Designing a minibinder against a DUF3887 domain-containing protein from Malaciobacter

Target sequence: MKKLIYSLLFFAVILNAGMNNNNEIQMQQIKNMSAEEFSRLLASETSKSLPITLDAVTTVIKSIAFGKSVQYYKTLNLEHPRLKEIWDTKKEEFKVALFEQDSKMVCYTELLNYMIVNKNVVLKYFYTDTNHRPLFNYSVEKEDCLKFK

Starting binder sequence: QKLSLLQLLQFVMYQAFFNKIVNELDDDDVAKLGKTLTQAVNQVDDNLSEDEQEIFDEVKEAIKDFADDGDIEDLDDTIDDLSKKYFKIKQQ

Backbone model:
């Protein structure tokens, strides 16, 4: 069994919020939820599969709902030599690249784009080191997804 | 075990990002990544619409080209374009 399959399960959980592939009625039911209801659903469904290692340096360890926001806690392995060099020499460019990547992943997902743009759901990303010390955070909000038309 | 096309696009997008930022890819790295991406392609559900099938065919071609030339920037750019096309289809 390959680690590839576990990483792909993370994307399935995030994107589907528990939906099956061919249920348009279920999609409409979710789109009709309040931001708070959707945030609780997404955090609850995501949490069933955590922790998930996304790559050699990134693990998603927790997801919680708070009001209209879904919060994701990710660890970065700053002891990985190539990431440590980036962190020590071009930290700010790296943070911008992470924000752009997280925004693309979310804003190109039809259900998430709809909830962020039309229901004011906010996705918050908290990055920590492997000792769970805070590194930085950001949010993907309505104005961020409006850039991806 | 089965993947949607959206899941494949996101997986490739994330892998291209990670390998562009964190790695200097040598020939062994390219071969390993190409094999991983090909395995993901083989997990995709074949019940795609005509428009989705076109995007899937382009993803397969981009992965094959990457495995041949190791051009991670071109893979990243192509997958961004295909993900945008996919999003537009789903908004209709």
């Amino acid at each position: 069994m390959k680690k590839l399959i576990y990483s792909l399960l993370f994307f399935a959980v995030i994107l589907n919020a528990g939906m099956n592939n061919n249920n348009e009625i279920q999609m409409q039911q979710i789109k009709n939820m309040s931001a708070e209801e959707f945030s609780r659903l997404l955090a609850s469904e995501t949490s069933k599969s955590l922790p998930i290692t996304l790559d050699a340096v990134t693990t998603v360890i927790k997801s919680i709902a708070f009001g209209k926001s879904v919060q994701y806690y990710k660890t970065l392995n700053l002891e990985h030599p190539r990431l440590k060099e980036i962190w020590d020499t071009k930290k700010e460019e790296f943070k911008v690249a992470l924000f752009e990547q997280d925004s693309k992943m979310v804003c190109y997902t039809e259900l998430l784009n709809y909830m962020i743009v039309n229901k004011n759901v906010v996705l918050k990303y908290f990055y920590t080191d492997t000792n769970h010390r805070p590194l930085f955070n950001y949010s993907v909000e309505k104005e961020d997804c409006l850039k991806f038309k | 075990q089965k993947l949607s096309l959206l899941q494949l696009l996101q997986f490739v997008m994330y892998q291209a990002f990670f390998n562009k930022i964190v790695n200097e890819l040598d020939d062994d790295d390219v071969a390993k990544l190409g094999k991983t991406l090909t395995q993901a392609v083989n997990q995709v559900d074949d019940n795609l619409s005509e428009d989705e099938q076109e995007i899937f065919d382009e993803v397969k071609e981009a992965i094959k080209d990457f495995a041949d030339d190791g051009d991670i920037e071109d893979l990243d750019d192509t997958i961004d374009d295909l993900s945008k096309k996919y999003f537009k289809i789903k908004q209709q």

All structures and outcomes here come from computer predictions, not laboratory measurements.

What happens when the binder's lysine 84, which rests against the target's Tyr108, is changed to glutamine? The substitution is predicted to be damaging. Gln84 hydrogen-bonds to Tyr108, but the binder's Asp80 loses its packing against the target's Lys104, which may outweigh that gain.

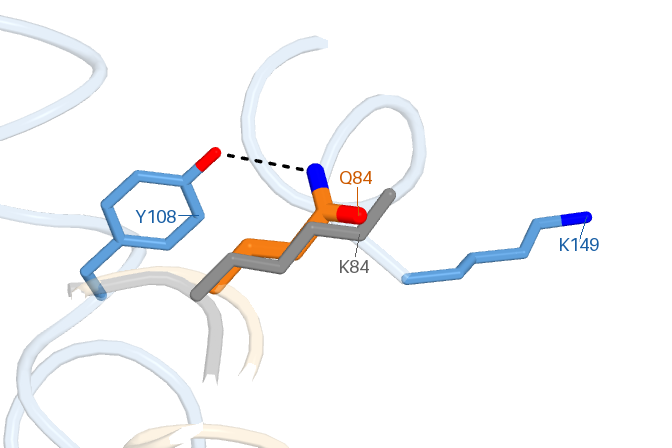
Lysine 84 to glutamine near the target's Tyr108 and Lys149, with the old side chain gray, the new one orange and target residues blue. Dashes in these pictures mark polar contacts in a single prediction; the discussion ignores those that don't recur across predictions.

How does glutamine 10 to valine fare? In the binder's first helix, Gln10 touches the target's Phe11, Leu15 and Met105 and hydrogen-bonds to Thr109. The prediction is severely damaging. Valine keeps only Met105, probably because it is too short and cannot make that bond.

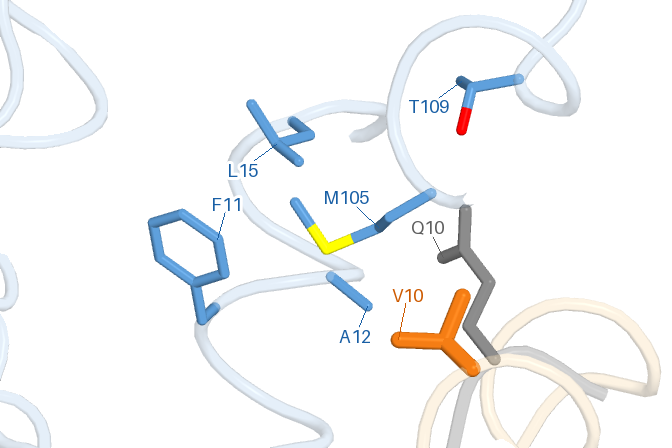
Glutamine 10 to valine, with the target's Phe11, Leu15, Met105 and Thr109.

What about leucine 6 to threonine, phenylalanine 17 to tyrosine, valine 22 to leucine and lysine 90 to asparagine together? On the target, Leu6 grazes Tyr108 and Thr109, Phe17 lies against Ala97, Leu98 and Gln101, Val22 meets Arg82, and Lys90 meets Glu110. This set is predicted to be severely damaging. Thr6 reaches Leu15, Tyr17 bonds to Leu98's backbone, Leu22 shifts to Leu83 and Ile86, and Asn90 nearly loses Glu110. These contacts reveal no single cause.

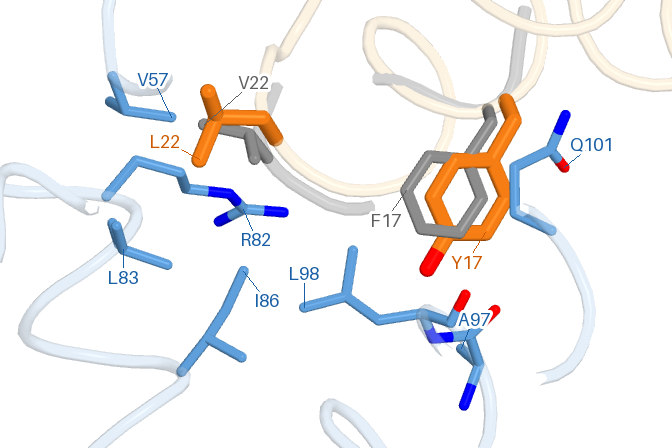
Phenylalanine 17 to tyrosine and valine 22 to leucine, with the target's Arg82, Ile86, Leu98 and Gln101.

What follows from leucine 6 to glutamine, methionine 13 to leucine, phenylalanine 18 to tyrosine and lysine 84 to arginine? Leu6 and Lys84 both lie near the target's Tyr108, while Met13 touches its Lys104 and Met105, and Phe18 its Asp55, Ala56 and Val57. The combination is predicted to be advantageous and becomes the parent sequence, on which later rounds build. Gln6 hydrogen-bonds to Asn16 and Glu110's backbone, Leu13 and Arg84 both engage Tyr108, and Tyr18 keeps only Asp55. New hydrogen bonds, including those from the binder's Arg84 and Asp80 to Tyr108, may explain the shared gain.

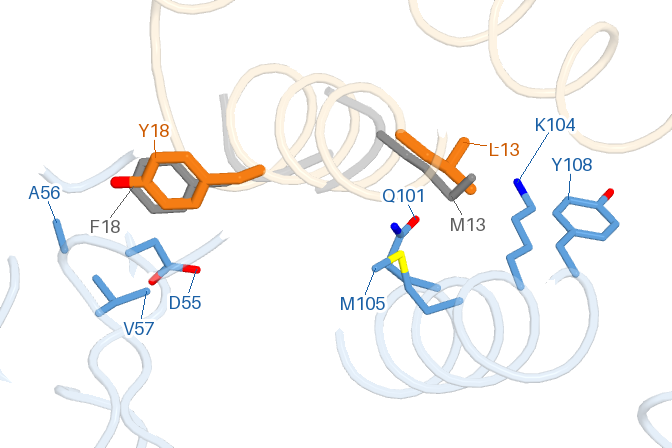
Methionine 13 to leucine and phenylalanine 18 to tyrosine, with the target's Asp55, Met105 and Tyr108.

Does glutamate 24 to proline matter, in a binder loop touching the target's Arg82? It is predicted to be tolerated, and the parent stays. Proline also touches Arg82, suggesting that negative charge is unnecessary here.

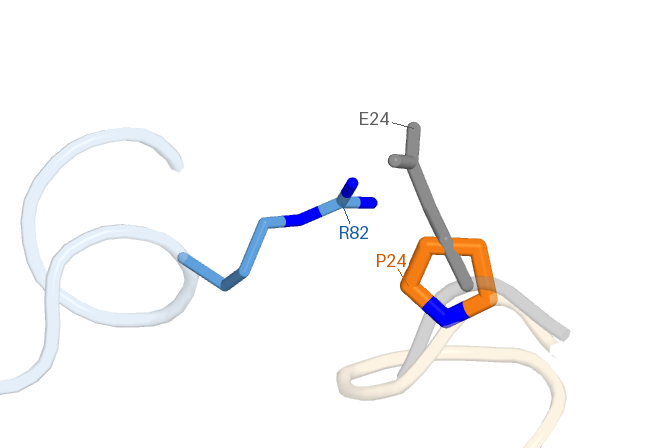
Glutamate 24 to proline beside the target's Arg82.

What of glutamine 39 to methionine, at a second-helix position with no stable target contact? The predicted effect is neutral, and it is not kept. Methionine finds no lasting partner either.

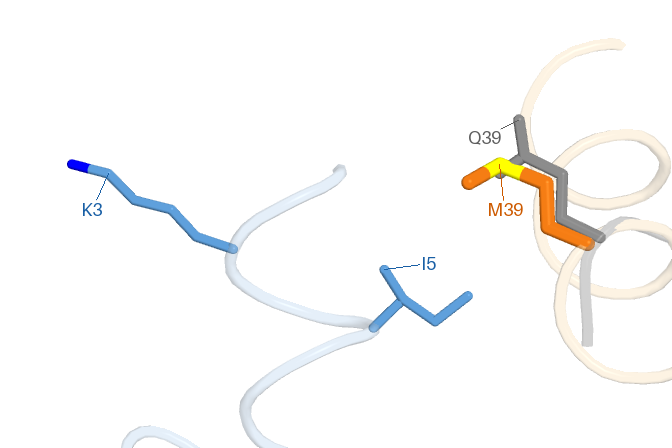
Glutamine 39 to methionine, with the target's Lys3 and Ile5.

How do glutamine 10 to isoleucine, glutamine 15 to tryptophan, tyrosine 18 to arginine and lysine 90 to arginine combine? Gln10 bonds to the target's Thr109, Gln15 has no regular partner, Tyr18 touches Asp55, and Lys90 brushes Glu110. Together they are predicted to be damaging. Trp15 reaches Leu4 and Leu8, while Arg18 and Arg90 form salt bridges with Asp55 and Glu110, respectively. However, Ile10 loses the Thr109 bond and Arg18 approaches the target's similarly charged Lys74, and either could contribute.

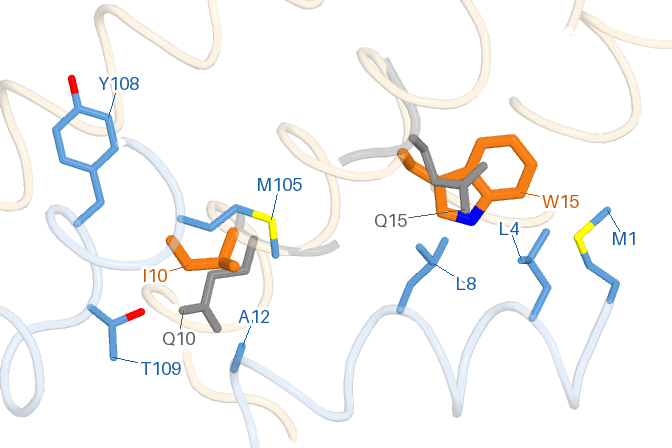
Glutamine 10 to isoleucine and glutamine 15 to tryptophan, with the target's Leu4, Leu8, Met105 and Thr109.

What results from glutamine 6 to asparagine, tyrosine 14 to phenylalanine, glutamine 43 to leucine and phenylalanine 87 to asparagine? On the target, Gln6 bonds to Asn16 and Glu110, Tyr14 bonds to Asp55 beside Leu54 and Met105, and Phe87 covers Tyr108 and Asn113; Gln43 has no consistent contact. The group is predicted to be severely damaging. The model cannot place this binder reliably, so its contacts are unknown. Disturbing several anchors at once is a plausible cause.

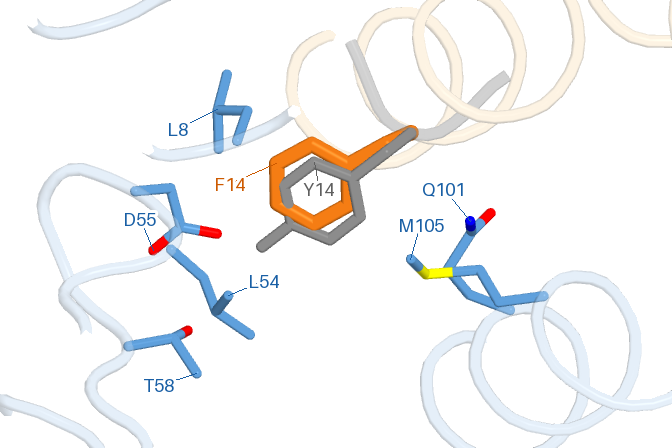
Tyrosine 14 to phenylalanine, with the target's Leu54, Asp55 and Met105.

What about glutamine 7 to phenylalanine, glutamine 15 to asparagine, phenylalanine 17 to tryptophan and aspartate 80 to methionine? Gln7 skims the target's Ala12 and Asn16, Gln15 is free, Phe17 sits against Ala97, Leu98 and Gln101, and Asp80 bonds to Lys104 and Tyr108. A damaging effect is predicted. Phe7 gains packing against Leu8, Phe11, Ala12 and Leu15, but Trp17 loses Ala97, and Met80 forfeits a salt bridge and a hydrogen bond. Those losses may outweigh the added nonpolar contact.

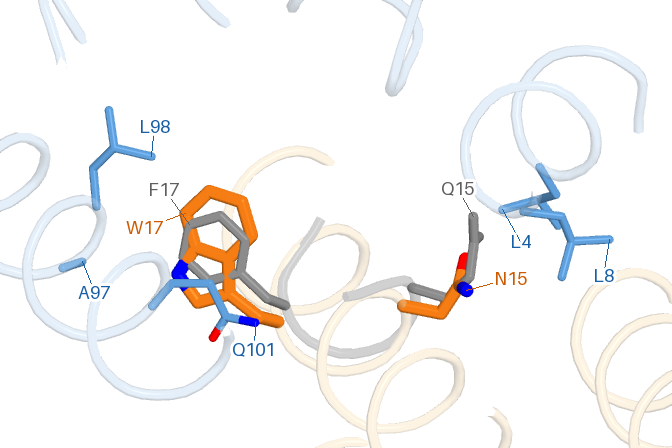
Phenylalanine 17 to tryptophan and glutamine 15 to asparagine, with the target's Leu4, Leu8, Leu98 and Gln101.

What does aspartate 76 to tyrosine do, at a fourth-helix position with no persistent target contact? This substitution is predicted to be advantageous and joins the parent sequence. Tyr76 hydrogen-bonds to the target's Gln101 and Lys104, apparently spanning a gap too wide for aspartate.

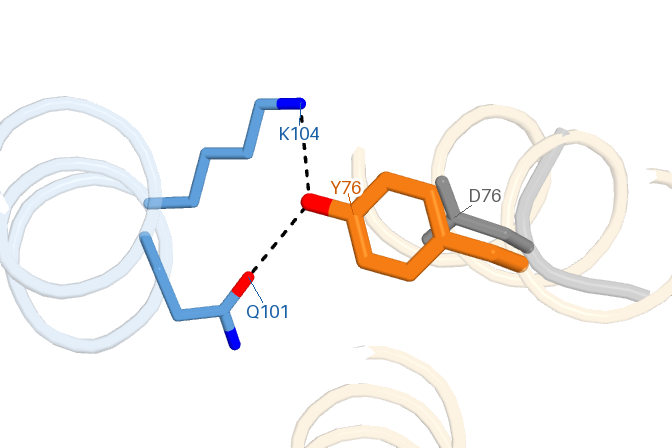
Aspartate 76 to tyrosine, with the target's Gln101 and Lys104.

How does glutamine 91 to leucine fare, where the binder's tail grazes the target's Lys149? It is predicted to be tolerated, leaving the parent unchanged. Leucine makes no firm contact, and there was probably little to lose.

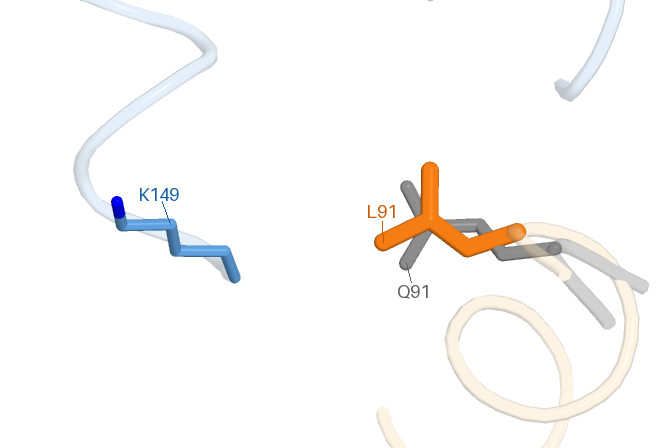
Glutamine 91 to leucine near the target's Lys149.

What happens with phenylalanine 87 to leucine, against the target's Tyr108 and Asn113? The prediction is advantageous, so Leu87 enters the parent sequence. It keeps both partners, and the binder's Gln91 now hydrogen-bonds to Asn113. The smaller side chain may let this helix settle more comfortably.

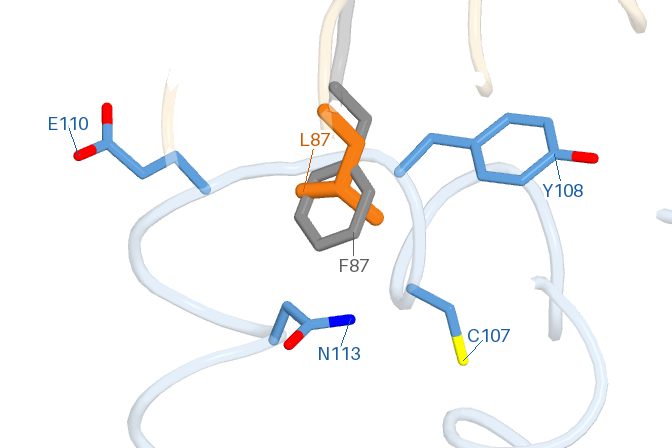
Phenylalanine 87 to leucine, with the target's Tyr108, Glu110 and Asn113.

What comes of glutamine 6 to asparagine, tyrosine 14 to asparagine, serine 83 to valine and glutamine 91 to asparagine? On the target, Gln6 engages Thr109 and Glu110, Tyr14 contacts Phe11, Leu54, Asp55 and Met105, Ser83 touches Tyr108, and Gln91 bonds to Asn113. These substitutions are predicted to be severely damaging. Asn6 switches to Tyr108's backbone and Val83 keeps Tyr108, but Asn14 loses Leu54 and Asp55, and Asn91 loses its bond. The asparagines probably lack the necessary reach, though none is tested alone.

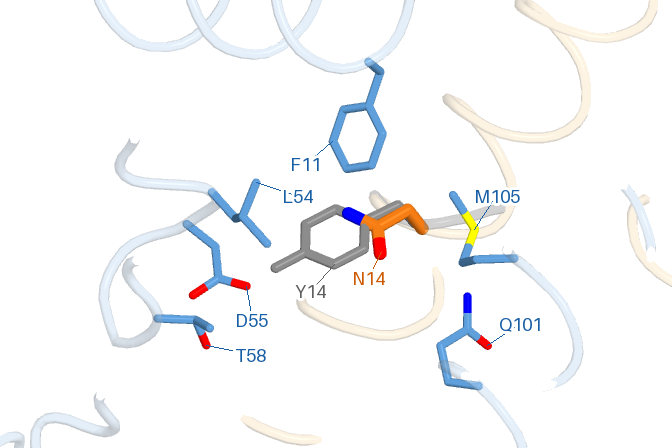
Tyrosine 14 to asparagine, with the target's Phe11, Leu54, Asp55 and Met105.

Does glutamine 15 to methionine make a difference, given its faint contact with the target's Leu4 and Ser7? It is predicted to be tolerated and is not adopted. Met15 holds no target residue, consistent with a peripheral position.

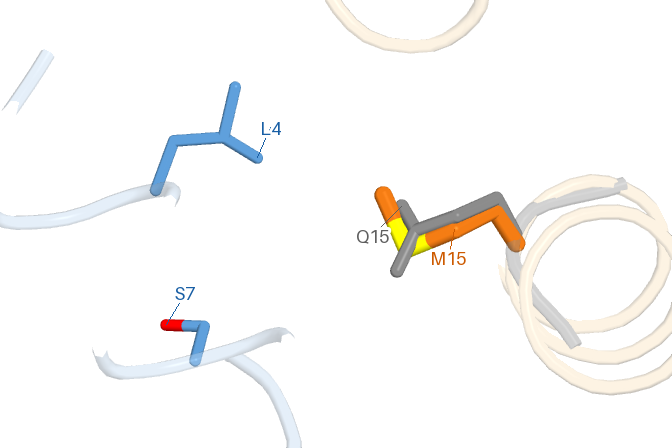
Glutamine 15 to methionine, with the target's Leu4 and Ser7.

What about phenylalanine 11 to tyrosine, tyrosine 14 to leucine, isoleucine 21 to valine and leucine 87 to isoleucine? On the target, Phe11 touches Leu4 and Leu8, Tyr14 bonds to Asp55 amid nonpolar neighbors, Ile21 meets Phe94, and Leu87 meets Tyr108 and Asn113. The set is predicted to be tolerated, and the parent stands. Tyr11, Val21 and Ile87 keep their partners, while Leu14 retains Leu54 and Met105. The Asp55 bond thus seems dispensable here, although new contacts from the binder's Tyr18 to Ala56 and Val57 may compensate.

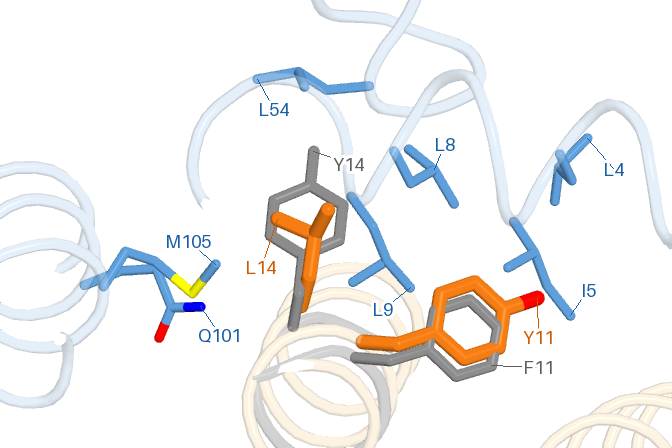
Tyrosine 14 to leucine and phenylalanine 11 to tyrosine, with the target's Leu4, Leu8, Leu54 and Met105.

The best design carries Gln6, Leu13, Tyr18, Tyr76, Arg84 and Leu87, and its predicted interface is confident and greatly improved over the start.

Final binder sequence: QKLSLQQLLQFVLYQAFYNKIVNELDDDDVAKLGKTLTQAVNQVDDNLSEDEQEIFDEVKEAIKDFADDGDIEDLYDTIDDLSRKYLKIKQQ

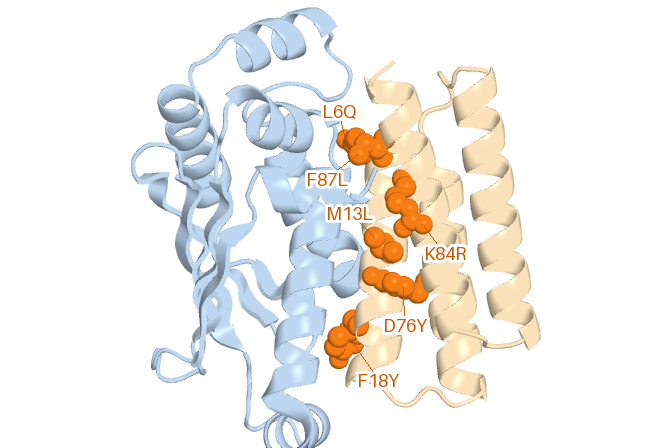
The final complex, with the target pale blue, the binder pale orange and the substituted side chains as orange spheres.

The predictions favor a binder that grips this target with its first and fourth helices. On the first, they favor glutamine at binder positions 6 and 10 for hydrogen bonds around the target's Thr109 and Glu110. Nonpolar bulk at 11, 13, 14, 17 and 21 covers the target's Leu4, Leu8, Tyr108, Leu54, Met105, Leu98 and Phe94. On the fourth, the binder's Tyr76, Asp80 and Arg84 supply polar bonds to the target's Gln101, Lys104 and Tyr108, and leucine is preferred over phenylalanine at 87.

The clearest things to avoid are valine at binder position 10 and, with lysine as the comparison, glutamine at 84. Asparagine at 6, 14 or 87 and losing Asp80 look risky, though only from combined substitutions. The single changes tried at 15, 24, 39 and 91 offer little predicted benefit.